# Side-chain swaps in an antibody Fv against a DUF3136 protein

The starting design was an antibody Fv seated across the helices of a DUF3136 domain-containing protein from Cyanobacteriota. All structures were predicted, and the outcomes came from scoring those interfaces rather than from experiment.

Target: MSQLTFTTDLTIAELETSFSIYCKALRILVLEERTINQIRRSVCWRRLSSLHEALPYRYGDPSHLYFLIKRECGK

Starting design: VH: EVQLQQSGPELEKPGASVKISCMASGYTFTLSLMNWVKQSNGKSLEWIGNIEADNGIARYNQKFKDKATLTVDKSSSTAYMQLKSLTSEDSAVYYCARIDILSLDGYAMDYWGQGTSVTVSS VL: DIVMTQSPATLSVTPGDRVSLSCRASQSIGDDLHWYQQKSHESPRLLIKYGSGTGIPSRFSGSGSGSDFTLSINSVEPEDVGVYYCQNDYSFPLTFGSGTKLEIK

Folding the sequences together gives this model.
């Protein structure tokens, strides 16, 4: 019940767009000289952590990624 | 200054749908999550879900997954929630509430709209 | 879902009293909890971020961690009348306690 499972329901395209905006947010926080301990409380850190946990299922096996993309394209 | 302006009260019949708007100003809309919260009987608060304002990706409380649909229009900095198949249990006040993704305060909702009353009657 | 249990349901006090409002999570949530104040006919307002710290105005403070949290008001004023809610921030769905109504007698 403590697991954020948001990313398990996303398409590959949605994973990529979510990853992009949260990386942008993290860059802003780093440039503002926030410490890693401060950043760990941010939404972007927690969302990136969630997305990272989804990586083995989505990107760790190119065969799995191929079939997911094929399905998203309606094939 | 951050402001969230919601659309006005709704009176609907059972089975209808309603779409509530929440117009944001005073901050970068695309760097936020817009949350929706239901308040029943003037007290009980329930989180319905949130939506990433930049890309339209929504997350729902499972309880509301088949009831609510969240969308955004980035060009007008406006979030929407549609409630479908209305019943008397949907009569409540609905709030939009912001989370800034740059905030160091986790999923704290720092600014709230004024609320939209939805009344479902026969 | 994490259940947030608030007590008491209603607290009637005299101005100047020091009061404490309790919130208990159904599991350990670290300090991932926030407090909100809702006055009559208003929307909720974020009062305390995380389980500890000082709110605005400074007479409001939070304490606790794990599963037991307290909102303290060190000298209640008449404008503090309202309902106070705690919110789980540890996992989805985000959940709220049932609220404690603060009244002036």
């Amino acid at each position: 019940m403590s697991q954020l499972t948001f990313t398990t329901d996303l398409t590959i395209a949605e994973l990529e767009t979510s990853f992009s905006i949260y990386c942008k947010a993290l860059r802003i926080l780093v440039l503002e000289e926030r410490t890693i301990n401060q950043i760990r409380r941010s939404v972007c850190w927690r969302r990136l952590s969630s997305l990272h946990e989804a990586l083995p299922y989505r990107y760790g096996d190119p065969s799995h990624l191929y079939f997911l993309i094929k399905r998203e394209c309606g094939k | 200054e951050v402001q969230l302006q919601q659309s006005g009260p709704e009176l609907e019949k059972p089975g209808a749908s309603v779409k509530i708007s929440c117009m944001a100003s005073g901050y970068t809309f695309t760097l936020s999550l817009m949350n929706w919260v239901k308040q029943s009987n003037g007290k009980s608060l329930e989180w319905i879900g949130n939506i990433e304002a930049d890309n339209g990706i929504a997350r729902y409380n499972q309880k509301f997954k088949d009831k609510a649909t969240l969308t955004v229009d980035k060009s007008s900095s406006t979030a929407y929630m549609q409630l479908k198949s209305l019943t008397s249990e949907d009569s409540a006040v609905y709030y939009c509430a912001r989370i800034d993704i740059l905030s160091l305060d986790g999923y704290a909702m720092d600014y709230w709209g004024q609320g939209t009353s939805v009344t479902v009657s026969s | 879902d994490i259940v947030m249990t608030q007590s008491p349901a209603t607290l009637s006090v005299t101005p100047g009293d020091r009061v404490s409002l309790s919130c208990r999570a159904s599991q350990s949530i670290g300090d991932d909890l926030h407090w909100y104040q809702q006055k009559s006919h208003e929307s909720p307002r974020l009062l305390i971020k995380y389980g500890s710290g000082t709110g605005i105005p400074s007479r409001f403070s939070g304490s606790g961690s794990g599963s037991d949290f307290t909102l303290s008001i060190n000298s209640v004023e008449p404008e503090d009348v309202g309902v106070y809610y705690c919110q789980n921030d540890y996992s989805f769905p985000l959940t709220f306690g049932s609220g404690t109504k603060l009244e002036i007698k």

Numbering is sequential along each chain. Binder residues are marked heavy or light, and unmarked residues belong to the target.

Heavy CDR3 covered a largely hydrophobic surface formed by Y22, A25, I28, L29 and V43. In heavy CDR2, heavy E52 hydrogen-bonded to S18 and Y22 and formed a salt bridge with R47. Light D31 and light D89 paired with R41 and R46, respectively.

## Trial 1: heavy D100S + light Y50F

Heavy D100 only grazed V43, while light Y50, in CDR2, lay against R41 and hydrogen-bonded to its backbone. The swaps left the ranking essentially unchanged. Phenylalanine kept the packing without the hydrogen bond, suggesting that the hydroxyl was dispensable.

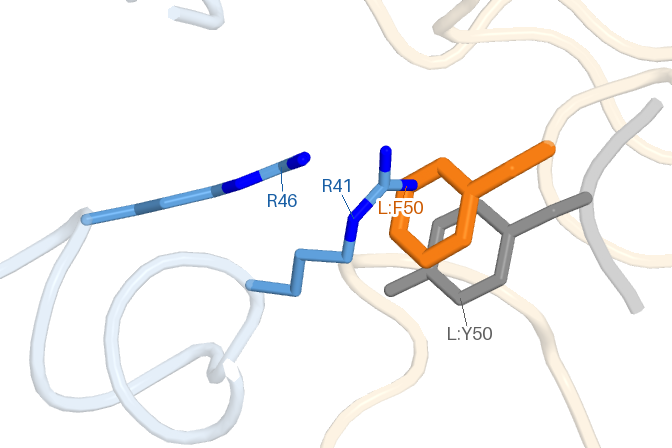
Light Y50F near R41 and R46, with the old side chain gray, the new one orange and target residues blue. In every panel, a dashed line is a polar contact in that particular model; the description keeps to bonds found in a majority of the models.

## Trial 2: light F92Y

This swap added a hydroxyl to light F92, a CDR3 residue resting on L4. The predicted effect was neutral. Tyrosine left L4 and merely brushed Q3, T5 and R47, apparently finding no firm partner.

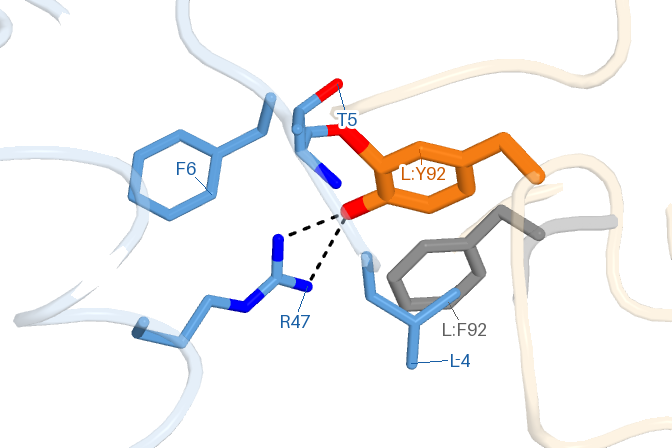
Light F92Y with L4, T5, F6 and R47.

## Trial 3: heavy R59V + I101M + L104Q

Heavy R59 touched F6 near the like-charged R47, heavy I101 contacted Y22, A25 and V43, and heavy L104 met L29, R34 and Q38. The variant ranked level with the baseline. Valine kept F6, methionine kept Y22 and gained a backbone hydrogen bond with C44, and glutamine kept only Q38. That bond and reduced repulsion may have offset the lost packing.

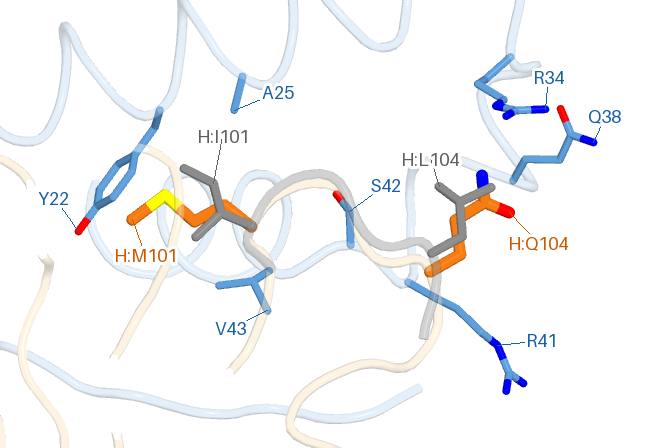
Heavy I101M + L104Q among Y22, A25, R34, Q38 and V43.

## Trial 4: heavy D105N + light D31E

Both aspartates faced R41, heavy D105 marginally and light D31 through a salt bridge. Replacing them made no appreciable difference. Glutamate preserved the bridge, which seemed to tolerate a longer acid.

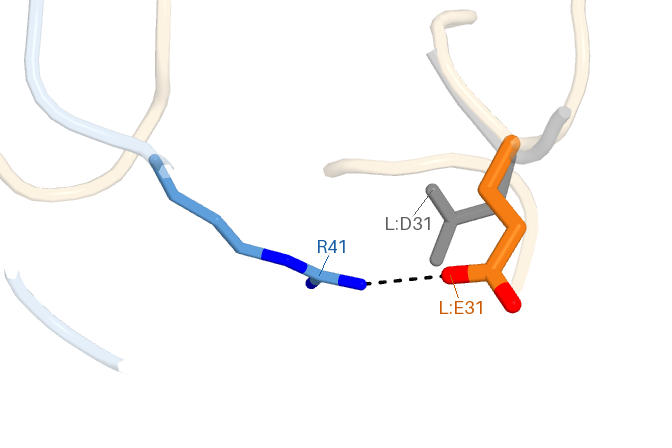
Light D31E beside R41.

## Trial 5: heavy I101L + light P93V

Heavy I101 sat against Y22, A25 and V43, whereas light P93 had no consistent target contact. The pair ranked better and became the baseline. Leucine retained Y22 and V43, valine stayed off the target, and heavy L31 shifted from I21 to K24 and I28. Altered branching or removal of the proline may have reseated the loops, but neither swap was isolated.

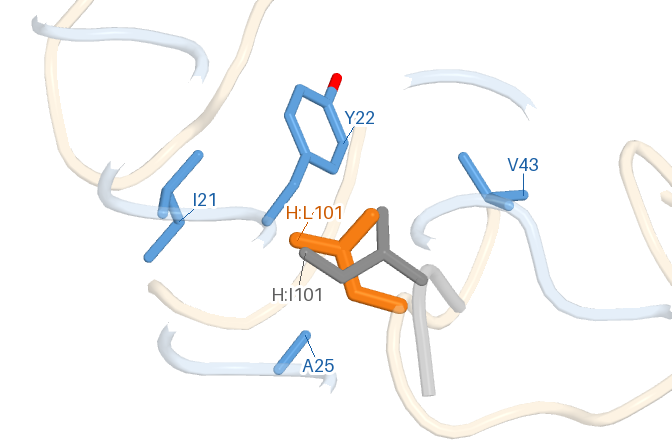
Heavy I101L with I21, Y22, A25 and V43.

## Trial 6: heavy L31M

Methionine replaced heavy L31, the CDR1 residue now touching K24 and I28. The result was comparable by the score, and the baseline stayed. The longer side chain also reached I21 and A25, a gain perhaps cancelled by the cost of ordering it.

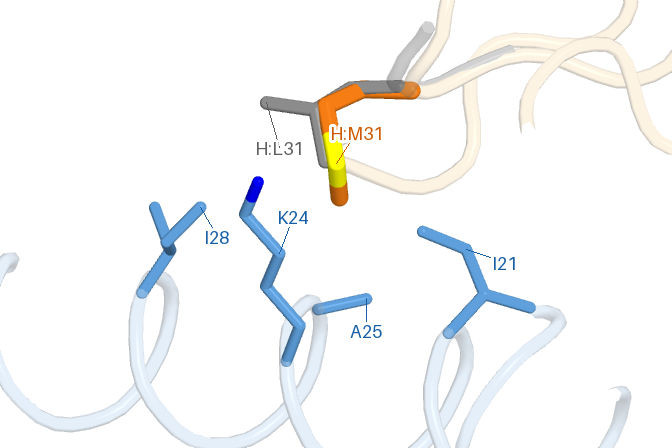
Heavy L31M along I21, K24, A25 and I28.

## Trial 7: heavy I57V + I99T + light D89G

Heavy I57 contacted L10, E14, T17 and S18, heavy I99 skimmed V43, and light D89 held R46 by a salt bridge and a backbone hydrogen bond. The combination was a poorer predicted binder. Valine kept L10 and E14, and threonine remained marginal. Glycine all but released R46, and heavy Y107 lost its packing there. A loosened hold on R46 was a plausible cause, although light D32 formed a replacement bridge.

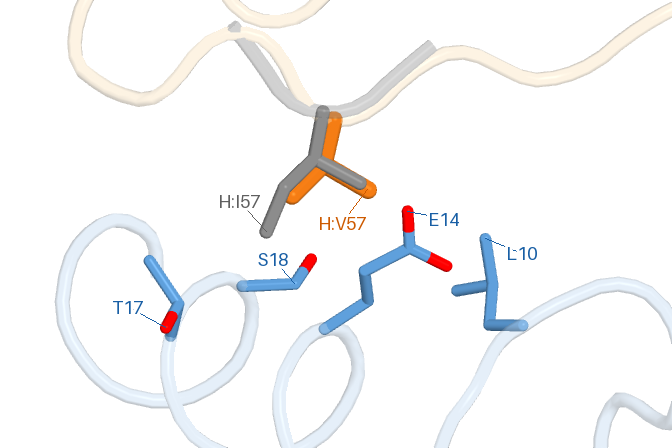
Heavy I57V near L10, E14, T17 and S18.

## Trial 8: heavy D100S + L102K + light F92Y

In the baseline, heavy D100 had no stable target partner, heavy L102 lay on A25, I28 and L29, and light F92 just reached R47. The predicted effect was strongly positive, and all three swaps were carried forward.

Lysine kept I28 and L29 while forming a salt bridge with E32, as suits a hydrocarbon stem with a charged tip at the edge of a hydrophobic patch. Tyrosine settled against T5 and F6 and hydrogen-bonded to their backbone, while serine scarcely met V43. The new polar contacts probably helped, but credit could not be divided. Light F92Y alone had been neutral, so any benefit from it seemed to depend on its surroundings.

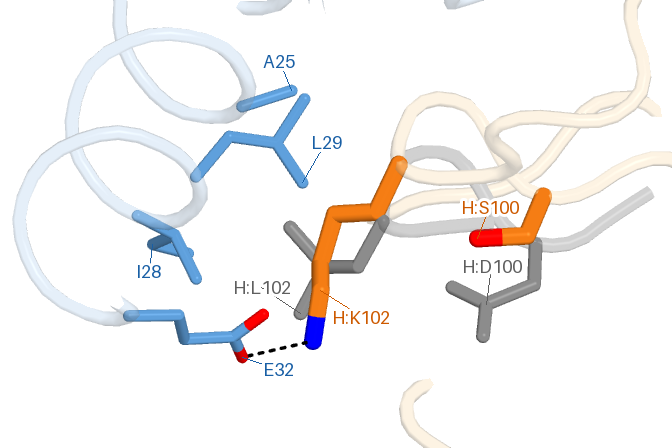
Heavy L102K + D100S with A25, I28, L29 and E32.

## Trial 9: heavy D54E

Heavy D54, against I21, was lengthened by one methylene. The design ranked far worse. Glutamate still touched I21, but hydrogen bonds from heavy N50 to R47 and heavy R59 to Y22 disappeared, suggesting that the extra length disturbed heavy CDR2.

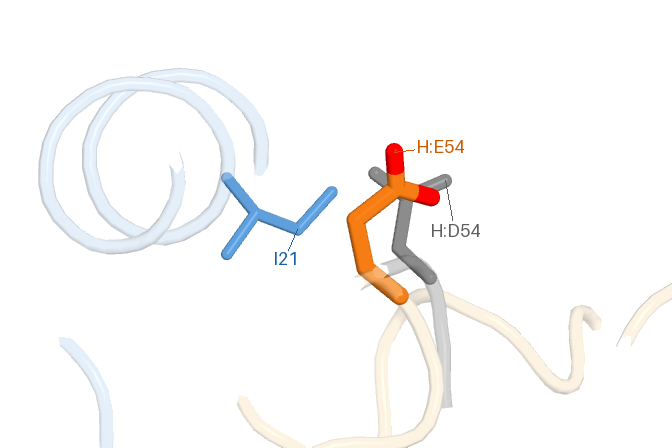
Heavy D54E beside I21.

## Trial 10: light D32Y

Tyrosine replaced light D32, a CDR1 residue then salt-bridged to R41. This variant was markedly inferior by the score. The Fv adopted a different pose, with the ring against R46 and R47. Lost charge, added bulk or both may have displaced it.

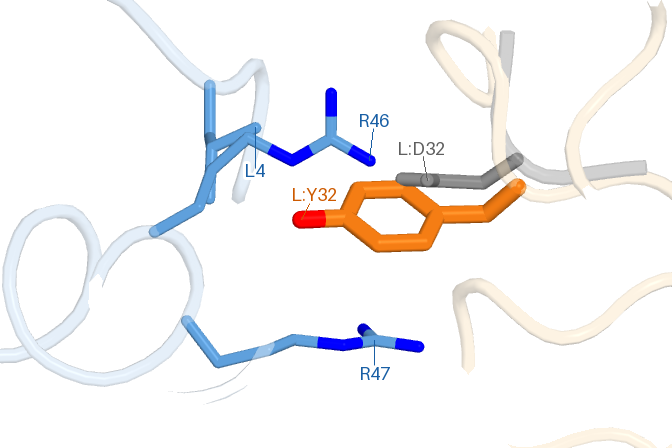
Light D32Y near L4, R46 and R47, with the old binder superposed on the new pose.

## Trial 11: heavy G106V

Heavy G106, which shared a main-chain hydrogen bond with R41, received a branched side chain. The predicted effect was strongly negative. No reliable binding arrangement emerged, so new contacts could not be assigned. The close backbone approach may have required glycine's small size or flexibility.

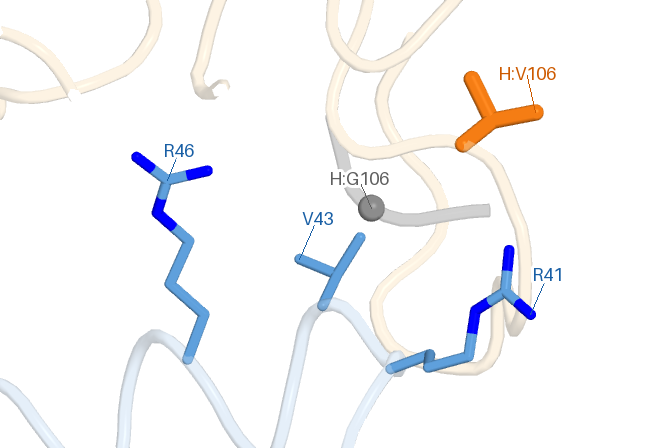
Heavy G106V with R41, V43 and R46.

## Trial 12: heavy E52N + light Q27L

Heavy E52 linked S18, Y22 and R47, while light Q27 made no lasting target contact. The swaps produced a much poorer predicted binder. Asparagine kept only the S18 hydrogen bond, and heavy L33 and heavy N50 also lost R47. With light L27 still off the target, losing glutamate's reach and charge was the likelier cause.

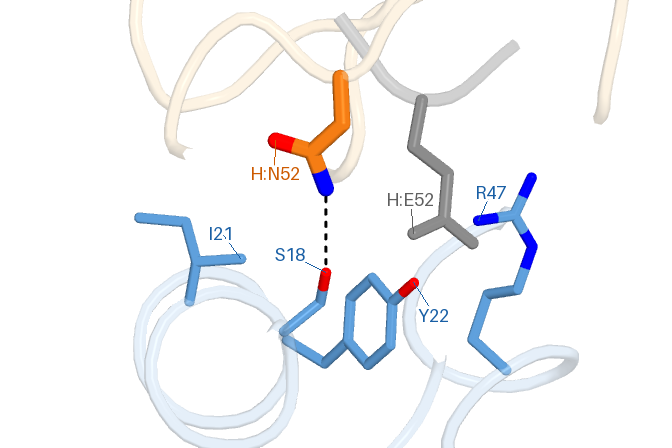
Heavy E52N among S18, I21, Y22 and R47.

## Trial 13: heavy I57V

Heavy I57, now touching L10 and E14, was shortened on its own. The design was superior by the score and became the baseline. Valine preserved both contacts, and heavy N55 gained a hydrogen bond to T17, perhaps because the loop could settle closer. This pointed to the other swaps as the liability in trial 7, although the baseline had since changed.

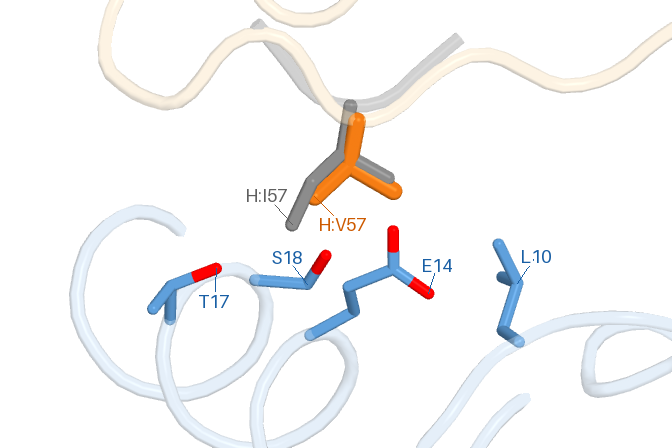
Heavy I57V with L10, E14, T17 and S18.

## Trial 14: heavy D54E + L101I

Both old residues touched I21, and heavy L101 also met Y22 and the backbone of C44. Together the swaps ranked far worse. Isoleucine added A25 and V43 and glutamate kept I21, but hydrogen bonds from heavy N55 to T17 and heavy R59 to Y22 were lost. Given trial 9, heavy D54E may have been enough to cause the decline.

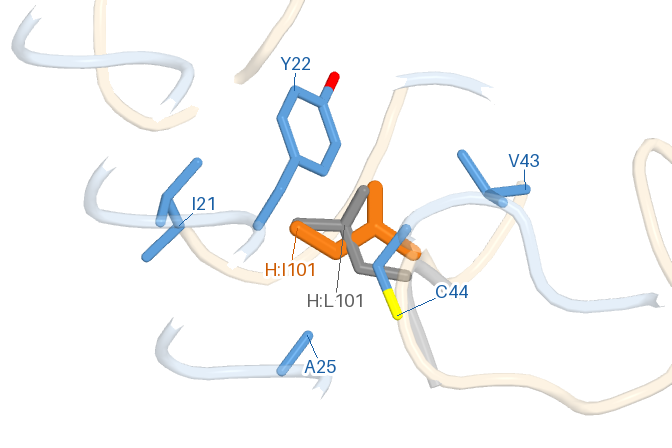
Heavy L101I among I21, Y22, A25, V43 and C44.

## Trial 15: heavy S100A + L104F

Heavy S100 lay at the fringe of V43, and heavy L104 nestled among L29, R34, Q38 and S42. A large negative effect was predicted. Both replacements kept the same partners, yet heavy G106, heavy N50 and light Y92 lost hydrogen bonds to R41, R47 and F6, respectively. The bulkier ring or the missing serine hydroxyl might have shifted heavy CDR3.

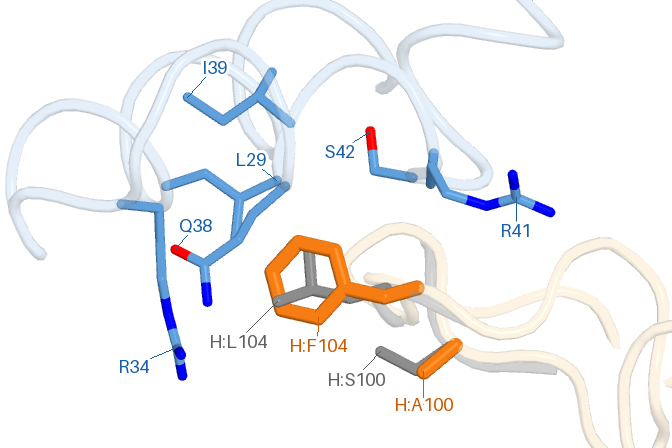
Heavy L104F + S100A near L29, R34, Q38, R41 and S42.

## Trial 16: heavy L104S + light D89Y

Heavy L104 occupied the same site, and light D89 hydrogen-bonded to R46 through its own backbone. The variant was far inferior by the score. Serine reached only Q38 and tyrosine hardly engaged R46, so either loss could have contributed.

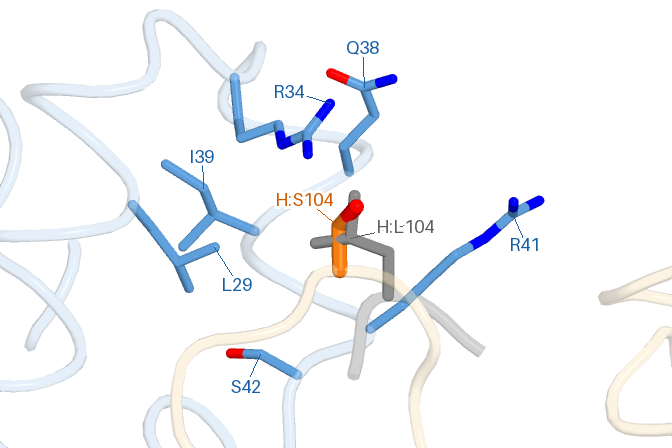
Heavy L104S with L29, R34, Q38 and S42.

## Trial 17: heavy N55L + light D89M + Y92K

All three old residues made hydrogen bonds: heavy N55 to T17, light D89 to R46, and light Y92 to the backbone of T5 and F6. Their replacement gave a far poorer predicted binder. Leucine merely rested on T17, methionine grazed R46, and lysine moved to D9. Losing those bonds together probably explained the decline.

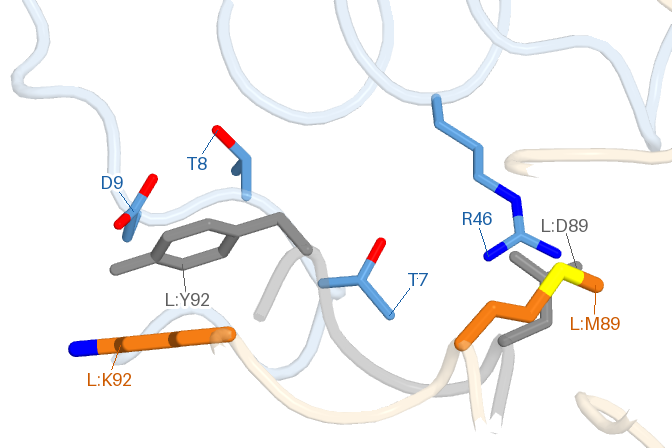
Light Y92K + D89M near T7, T8, D9 and R46, with the old binder superposed on the new pose.

## Heavy I57V + D100S + I101L + L102K + light F92Y + P93V

The best design overall came from trial 13 and included the swaps from trials 5 and 8. It ranked far better than the start, and its interface was predicted with confidence.

Final design: VH: EVQLQQSGPELEKPGASVKISCMASGYTFTLSLMNWVKQSNGKSLEWIGNIEADNGVARYNQKFKDKATLTVDKSSSTAYMQLKSLTSEDSAVYYCARISLKSLDGYAMDYWGQGTSVTVSS VL: DIVMTQSPATLSVTPGDRVSLSCRASQSIGDDLHWYQQKSHESPRLLIKYGSGTGIPSRFSGSGSGSDFTLSINSVEPEDVGVYYCQNDYSYVLTFGSGTKLEIK

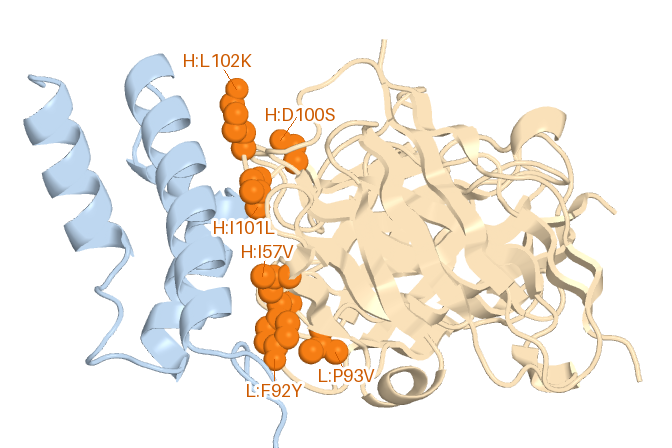
The final complex, with the target pale blue, the binder pale orange and side chains that differ from the start as orange spheres.

The predictions favored a heavy CDR3 that covered the hydrophobic helical surface with aliphatic side chains: heavy L101 on I21 and Y22, heavy L104 between L29 and Q38, and heavy K102 reaching across I28 to E32. Glycine at heavy 106 appeared to let the backbone meet R41. Around this core, they favored polar anchors, namely heavy E52 at S18, Y22 and R47, heavy N55 at T17, light Y92 at T5 and F6, and light-chain acids near R41 and R46. Compact residues suited heavy CDR2, with aspartate at heavy 54 and valine at heavy 57.

The clearest swaps to avoid were heavy D54E, heavy G106V and light D32Y, each strongly disfavored alone. Combinations that replaced heavy E52 or light D89, or put phenylalanine or serine at heavy 104, also ranked worse. Extra packing was no guarantee of a better predicted binder, particularly when the surrounding hydrogen bonds gave way.